Nanobody designs against a Mesorhizobium VbhA domain protein

An arginine just past the last helix of the target stood out at this site, held in the starting model by two aspartates of the binder. The target was an antitoxin VbhA domain-containing protein from Mesorhizobium, and the binder was a nanobody.

Target sequence: MMGKQLQQRYMRVTDEKSSFLRDVCKTLRREYGYPAGSEQAMGIANEILALFESGLTDEESLLDAYRRGKV

Starting nanobody: QVQLQESGGGLVQPGGSLRLSCAASGFTSSRVVVGWFRQAPGKEREFVAASDWDGGSTNYADSVKGRFTISTDNAKNTVYLQMNSLNSGDTAVYYCAAVELGSGPGGPRTPSRYWGQGTQVTVSS

Co-folded model of the target and the binder:
Amino acid sequence: MMGKQLQQRYMRVTDEKSSFLRDVCKTLRREYGYPAGSEQAMGIANEILALFESGLTDEESLLDAYRRGKV
Amino acid sequence: QVQLQESGGGLVQPGGSLRLSCAASGFTSSRVVVGWFRQAPGKEREFVAASDWDGGSTNYADSVKGRFTISTDNAKNTVYLQMNSLNSGDTAVYYCAAVELGSGPGGPRTPSRYWGQGTQVTVSS
């Protein structure tokens, strides 16, 4: 259920924005040591998309917001 | 339960200023981004401003840059939007919004998104 809304929003993102968001997610996935295609990597994508749609649209802001509170 | 309550809307003359407040409570995580959206009659809701809860990262819609300032007061659990140099294009219902990210490891998740009830801002001559 929850994934359908995120999938629909993802499908509306332009190719330039999709590439940018994929690079942010790749940076975080590697930083935290999650394998490509893992559930944890998908969790990063879900949260980064939500942050982007909340108005944080540059790499530094997205990385900072994602990292905050991660221990 | 997360609750967002806006206040501070009203009628203001062009060129005037107004400060909106949003009391925010009930978050279970420190990983929160807060912000403001607005909706004029007959138009889609549009982004205005966003800040992470600690105020380190901010972003603004181009139409409000230099005129609006988002800020947070962690001691009061409140988000503010200072609006200066208002014009008729700023007339809208303003909504406080928040995204709360999950804490800790786990599989795919949908972050939680919350909205306030809205407060009317009317700029008229």
């Amino acid at each position: 259920m929850m994934g359908k809304q995120l999938q629909q929003r993802y499908m509306r993102v332009t190719d330039e924005k999709s590439s940018f968001l994929r690079d942010v997610c790749k940076t975080l996935r590697r930083e935290y040591g999650y394998p490509a295609g893992s559930e944890q990597a998908m969790g990063i994508a879900n949260e980064i998309l939500a942050l982007f749609e909340s108005g944080l649209t540059d790499e530094e802001s997205l990385l900072d917001a994602y990292r905050r509170g991660k221990v | 339960q997360v609750q967002l309550q806006e206040s501070g809307g009203g009628l203001v003359q062009p060129g005037g200023s107004l400060r909106l407040s949003c009391a925010a409570s009930g978050f279970t995580s420190s990983r929160v981004v807060v912000g403001w959206f607005r909706q004029a009659p007959g138009k889609e809701r549009e982004f205005v401003a966003a800040s992470d809860w600690d105020g380190g990262s901010t972003n603004y819609a181009d139409s409000v840059k230099g005129r609006f300032t988002i800020s947070t007061d962690n001691a009061k659990n409140t988000v503010y939007l200072q609006m200066n140099s208002l014009n008729s294009g700023d007339t809208a219902v303003y909504y406080c919004a928040a995204v709360e990210l999950g804490s800790g490891p786990g599989g795919p998740r949908t972050p939680s998104r919350y909205w306030g009830q809205g407060t009317q801002v009317t700029v008229s001559s």

Numbering ran sequentially along each chain, without an antibody scheme. All structures and effects on binding were computed, not measured. Every swap was made in the binder, on the best design so far, called the template.

Design 1. D52G and L101T replaced a CDR2 aspartate salt-bridged to that arginine, target R68, and a CDR3 leucine resting on target E47 and L51. The pair probably underperformed in silico. No reliable pose emerged, so lost charge pairing and lost packing both remained possible causes.

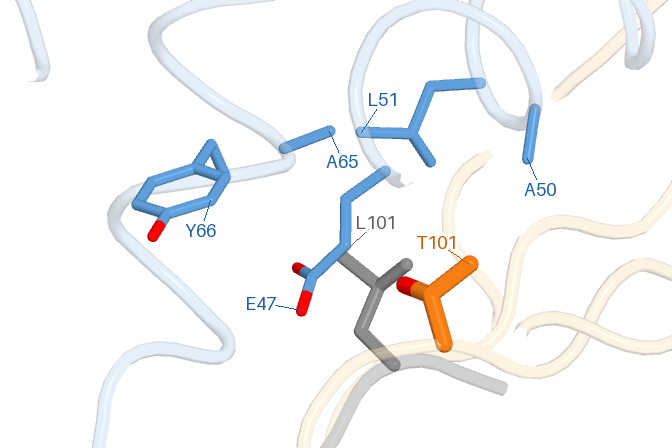
L101T, with the old side chain gray, the new one orange and target E47, A50, L51, A65 and Y66 blue. In every panel, a dashed line is a polar contact in that particular model; some don't hold up in repeat predictions, and the text doesn't count them.

Design 2. V33P changed a CDR1 valine lying against target L51 and L56, while D52Y changed the partner of target R68. The calculation strongly disfavored the result and could not place the binder with confidence. Proline may have distorted the backbone, and tyrosine could not supply the negative charge.

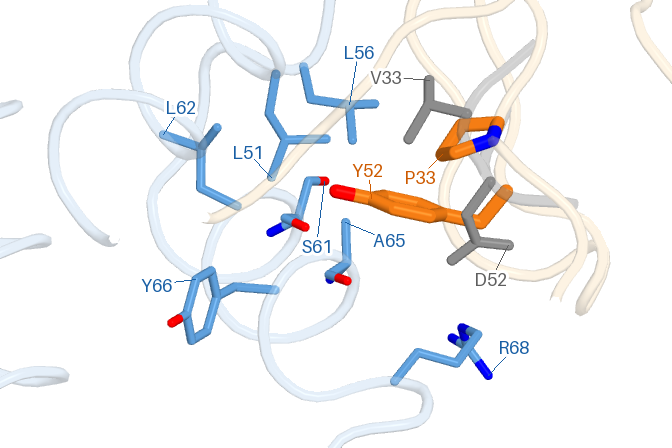
V33P and D52Y laid onto the template's pose, near target L51, L56 and R68.

Design 3. A50P altered a CDR2 contact with target G55, and D52E lengthened the acid paired with target R68. Together they were predicted to diminish binding. The pose was uncertain, and neither swap could be blamed alone.

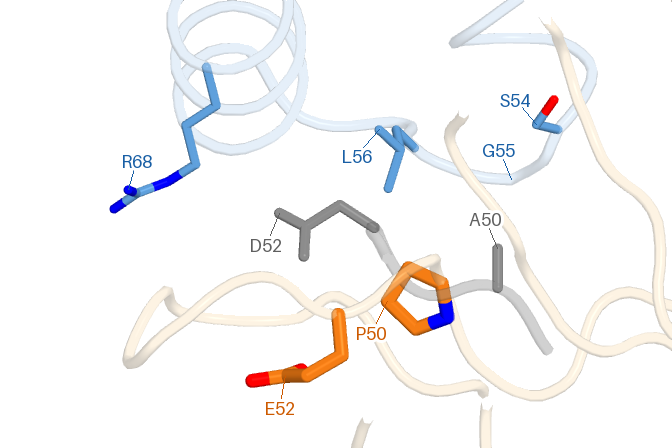
A50P and D52E with target S54, G55, L56 and R68.

Design 4. P111H replaced a CDR3 proline seated on target N46, E47 and A50. It was predicted to destabilize the complex severely. No dependable pose remained, suggesting that this helix surface needed proline's compact ring or its restraint on the loop.

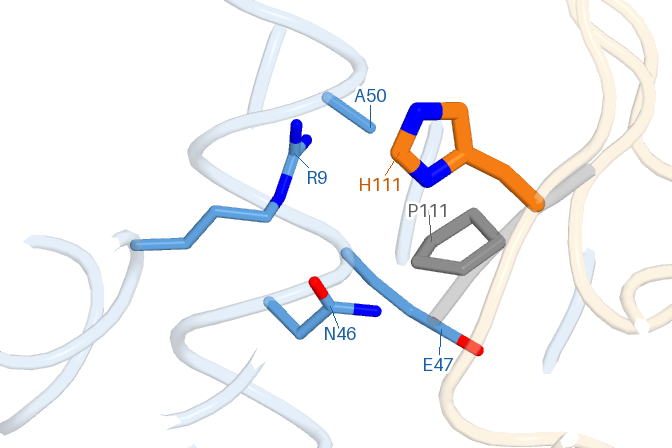
P111H with target R9, N46, E47 and A50.

Design 5. R109F replaced a CDR3 arginine whose backbone hydrogen-bonded to target N46. It far outperformed the start in silico and became the template. F109 itself only grazed target G43, N46 and E47, but binder P105 now met target Y66 and R67, and the backbone of binder G106 bonded to target Y34. Binder R31 also lost its close approach to the like-charged target K70. The benefit probably came from a resettled loop more than from burial of the new ring.

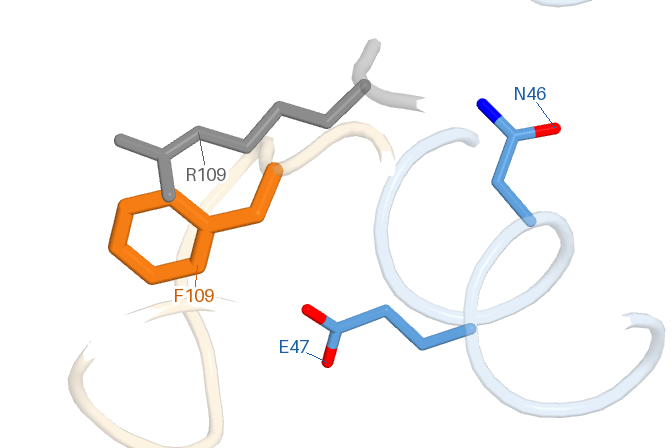
R109F beside target N46 and E47.

Design 6. R113H changed a CDR3 arginine lying against target E53. The swap was predicted to boost binding and was carried forward. H113 rested on target A50, while binder P108 lost contact with target Q40. A compact, mostly neutral ring may have suited that small nonpolar patch better than a long cation.

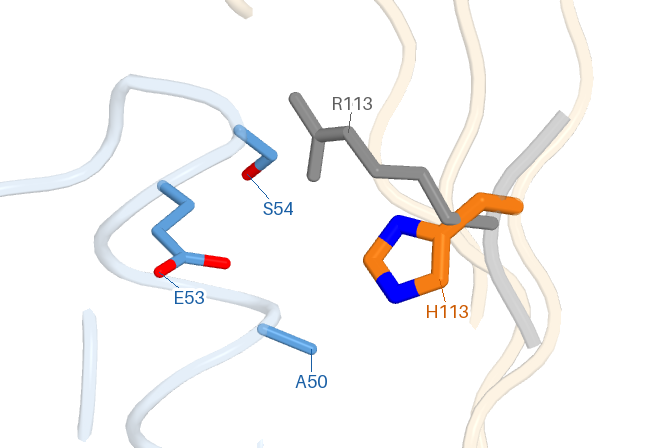
R113H with target A50, E53 and S54.

Design 7. In CDR3, G104R replaced a glycine that brushed target V71, and P108D a proline touching target E39. This design underperformed badly in silico, with no trustworthy pose. Aspartate may have been repelled by target E39, and either swap could have reshaped the loop.

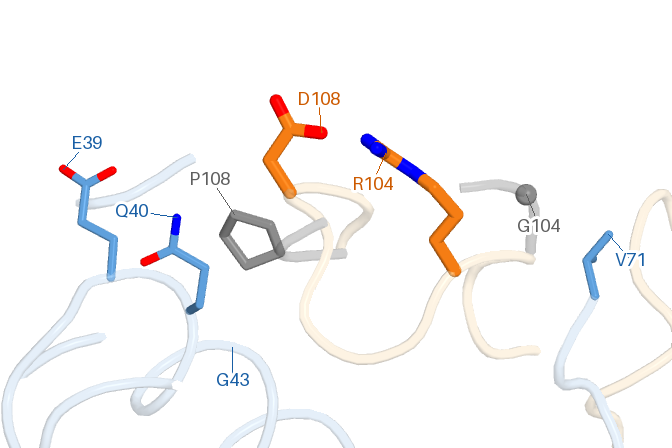
G104R and P108D with target E39, Q40, G43 and V71.

Design 8. D52E and D54E lengthened both CDR2 acids touching target R68, the first of which formed a salt bridge with it. The calculation favored the pair, and this became the template. E52 kept the bridge and reached target D64 and A65, despite the like charge of D64. E54 stayed against target R68, which gained a hydrogen bond from the backbone of binder G55, and binder F109 settled onto target E47. Extra reach plausibly improved the fit, though neither swap was isolated. The result also cast suspicion on A50P in design 3, albeit on a different template.

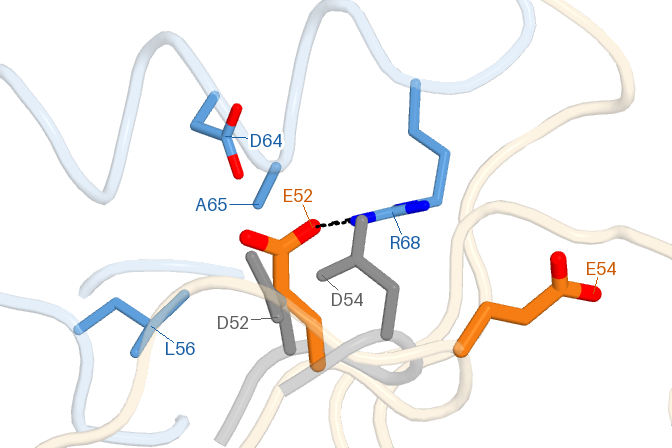
D52E and D54E with target L56, D64, A65 and R68.

Design 9. G107Y added a ring where a CDR3 glycine had skimmed target Q40, G43, I44 and Y66. Predicted binding was about the same, and the template stood. Y107 lay against target Q40 and K70 and hydrogen-bonded to target E47, Y66 and K70, but binder P105 lost target Y66, R67 and K70. One set of contacts apparently paid for the other.

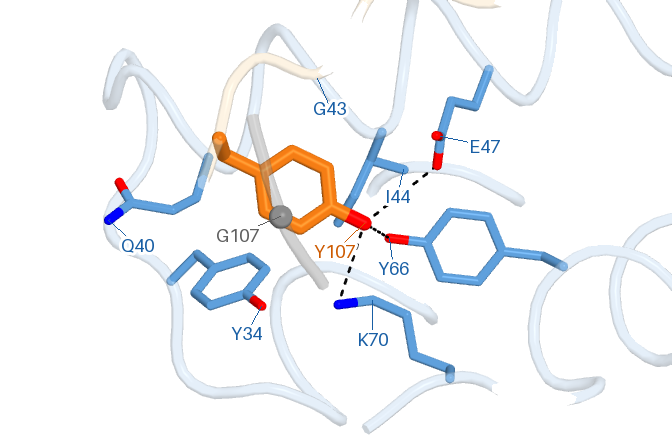
G107Y among target Y34, Q40, E47, Y66 and K70.

Design 10. G55D in CDR2 and G102N in CDR3 replaced glycines whose backbones bonded to target R68 and E47, respectively. They were predicted to diminish binding sharply, and the pose was unresolved. Either bond may have depended on the close approach or backbone angles that glycine allows.

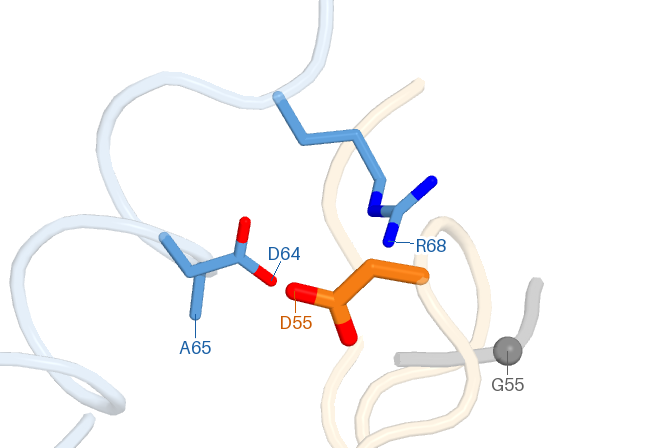
Binder swap G55D laid onto the template's pose, near target D64, A65 and R68.

Design 11. S30F enlarged a CDR1 serine in glancing contact with target R68 and G69, and N59S shortened a CDR2 asparagine bonded to the backbone of target G55. The combination was heavily disfavored by the calculation. Without a credible pose, crowding by the ring could not be distinguished from a lost hydrogen bond.

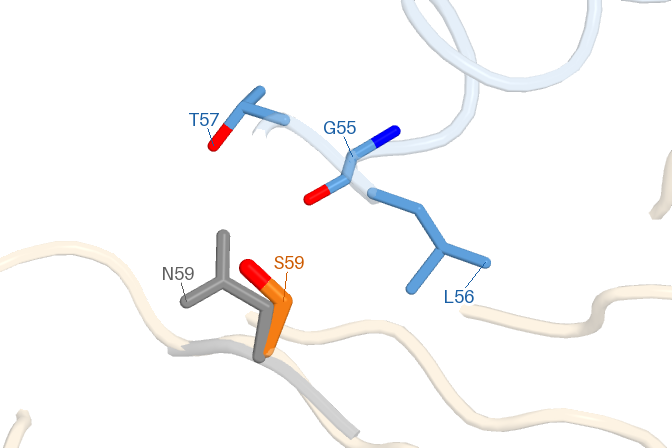
N59S laid onto the template's pose, beside target G55, L56 and T57.

Design 12. S30D put an acid on the same lightly touching position near target R68 and G69. It made little difference in silico and was not kept. D30 still only brushed those residues, and binder P105 lost target K70. The charge probably sat too far out to pair usefully.

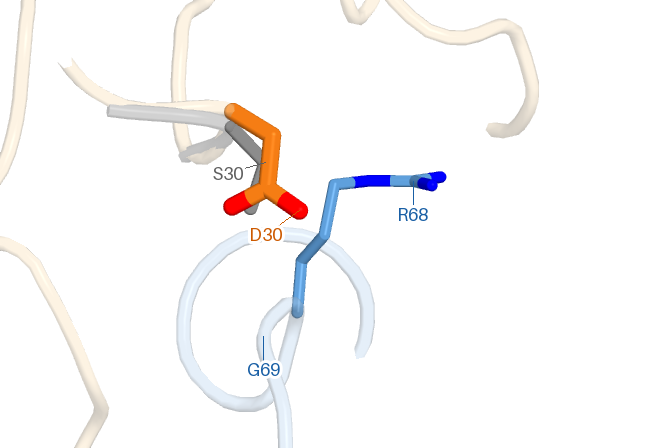
S30D near target R68 and G69.

Design 13. N59L exchanged the amide bonded to the backbone of target G55 for a nonpolar group of similar size. The swap was predicted to destabilize the complex greatly. The pose shifted, with L59 against target R9, and binder V33, A50 and P105 lost target S54, G55 and K70, respectively. The hydrogen bond had likely helped hold the binder in register.

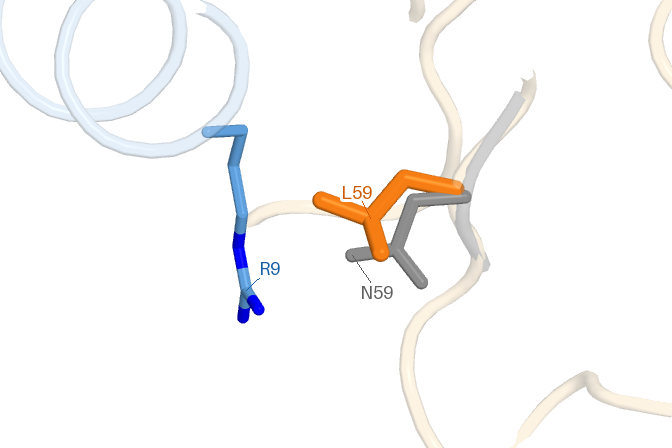
N59L with target R9, the old binder laid onto the new pose.

Design 14. P111H was tried on the current template, where the proline still sat on target N46, E47 and A50. It underperformed by a wide margin in silico. Again no reliable pose formed, so the intervening swaps had apparently not eased the need for proline.

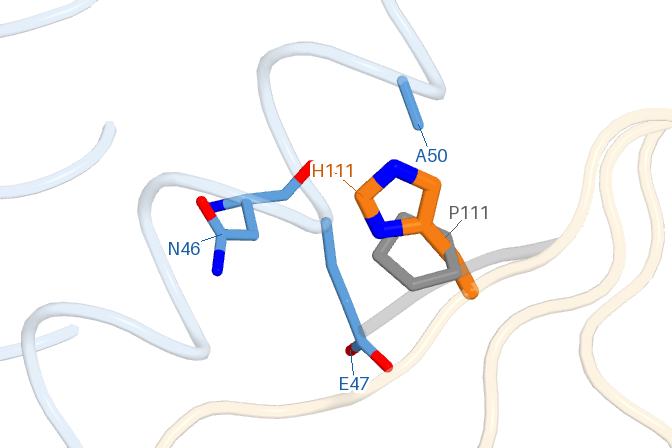
P111H laid onto the template's pose, against target N46, E47 and A50.

Design 15. F109V and P111L changed the ring touching target E47 and the proline on target N46, E47 and A50. The calculation strongly disfavored them and left the pose in doubt. This fitted a preference for proline at binder position 111, although F109V may have contributed.

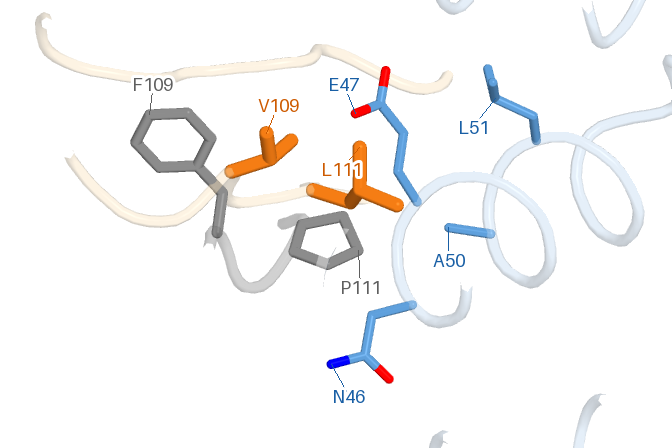
F109V and P111L with target N46, E47, A50 and L51.

Design 16. S30D, at the fringe of target R68 and G69, came with R31Y. Binder R31 had salt-bridged to target E47, bonded to the backbones of target Y66 and R68, and leaned on the latter. The pair was predicted to diminish binding steeply, and no pose was convincing. Since S30D alone was neutral, R31Y was the likely cause, presumably because tyrosine could not reproduce arginine's charge and multiple hydrogen bonds.

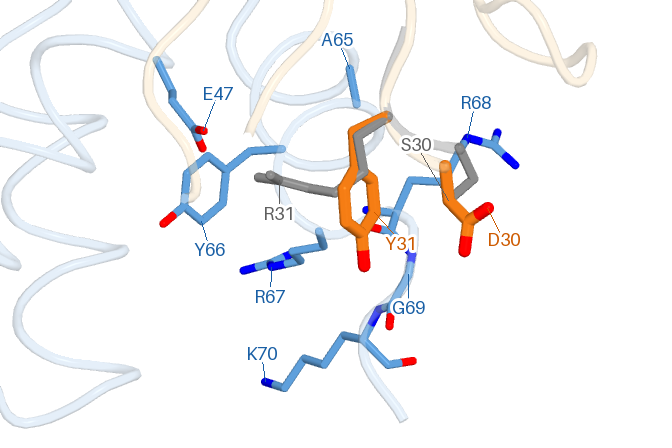
S30D and R31Y laid onto the template's pose, near target E47, Y66, R68 and G69.

Design 17. P105Q replaced the CDR3 proline nestled among target Y32, Y66, R67 and K70. In silico it greatly underperformed. The binder shifted, Q105 merely grazed target K70 and V71, and binder R31 lost its hold on target Y66 and R68. A flexible polar chain probably could not anchor the loop against the tyrosines as the rigid ring had.

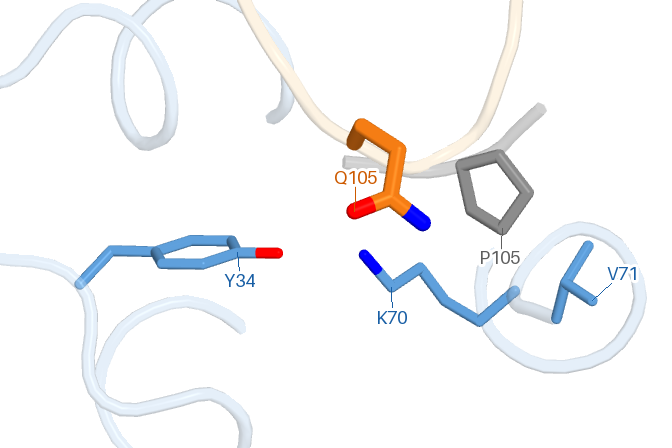
P105Q with target Y34, K70 and V71, the old binder laid onto the new pose.

Design 18. E52D shortened the acid touching target D64, A65 and R68, and E54Y replaced its neighbor on target R68. The calculation disfavored this design. D52 kept the salt bridge but no longer reached target D64 or A65, while Y54 lay on target R68. Binder S30 gained a bond to that arginine's backbone as binder R31 lost one, and binder V33 and F37 lost target L51 and S54, respectively. Shorter reach may have mattered, but the tyrosine's effect was inseparable from it.

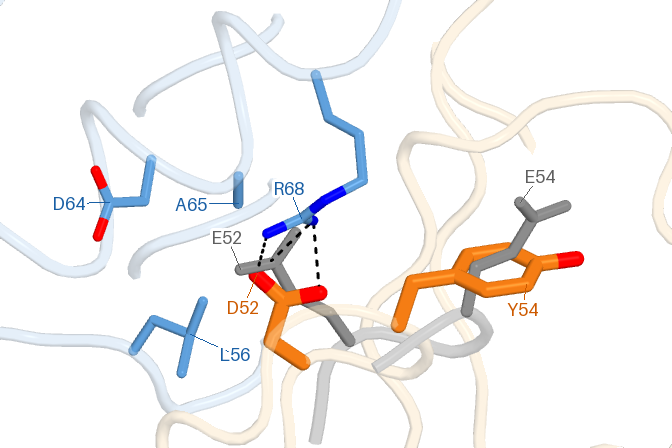
E52D and E54Y with target L56, D64, A65 and R68.

Design 19. V33Y enlarged the valine tucked against target L51, S54 and L56. It was predicted to destabilize the complex drastically. No firm pose was found, and the patch was probably too tight for tyrosine.

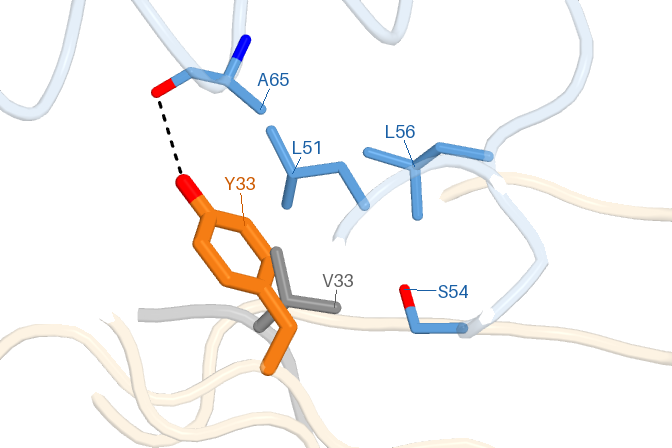
V33Y with target L51, S54, L56 and A65.

The best overall was design 8, carrying D52E, D54E, R109F and R113H. It far outperformed the start in silico, with a confidently predicted interface.

Final nanobody: QVQLQESGGGLVQPGGSLRLSCAASGFTSSRVVVGWFRQAPGKEREFVAASEWEGGSTNYADSVKGRFTISTDNAKNTVYLQMNSLNSGDTAVYYCAAVELGSGPGGPFTPSHYWGQGTQVTVSS

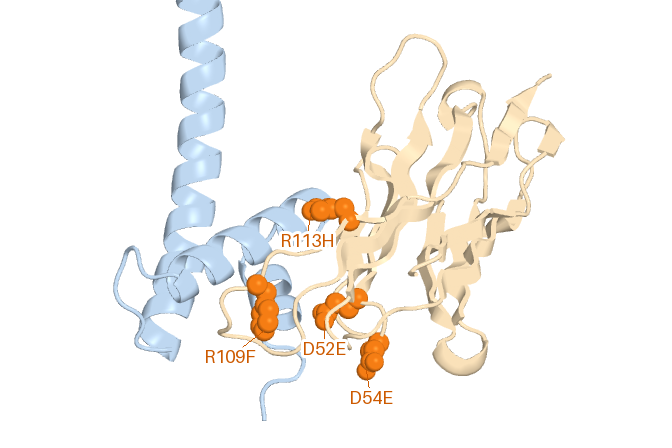
The final complex, with the target pale blue, the binder pale orange and side chains that differ from the start as orange spheres.

The predictions favored a binder that answered two target charges, with R31 facing target E47 and the E52 and E54 pair around target R68. They also favored compact nonpolar contacts: binder V33 on target L51 and L56, binder P105 against target Y32 and Y66, and binder P111 on the helix bearing target N46 and A50. Binder N59 appeared to secure the edge through its amide bond to the backbone of target G55. In CDR3, phenylalanine at 109 and histidine at 113 were each preferred to arginine, while S30D and G107Y were tolerated without gain. The predictions argued against bulk at binder position 33, leucine at 59, and replacing R31, P105 or P111. Less certainly, because the swaps came in pairs, they argued for leaving binder G55, G102, G104 and P108 alone.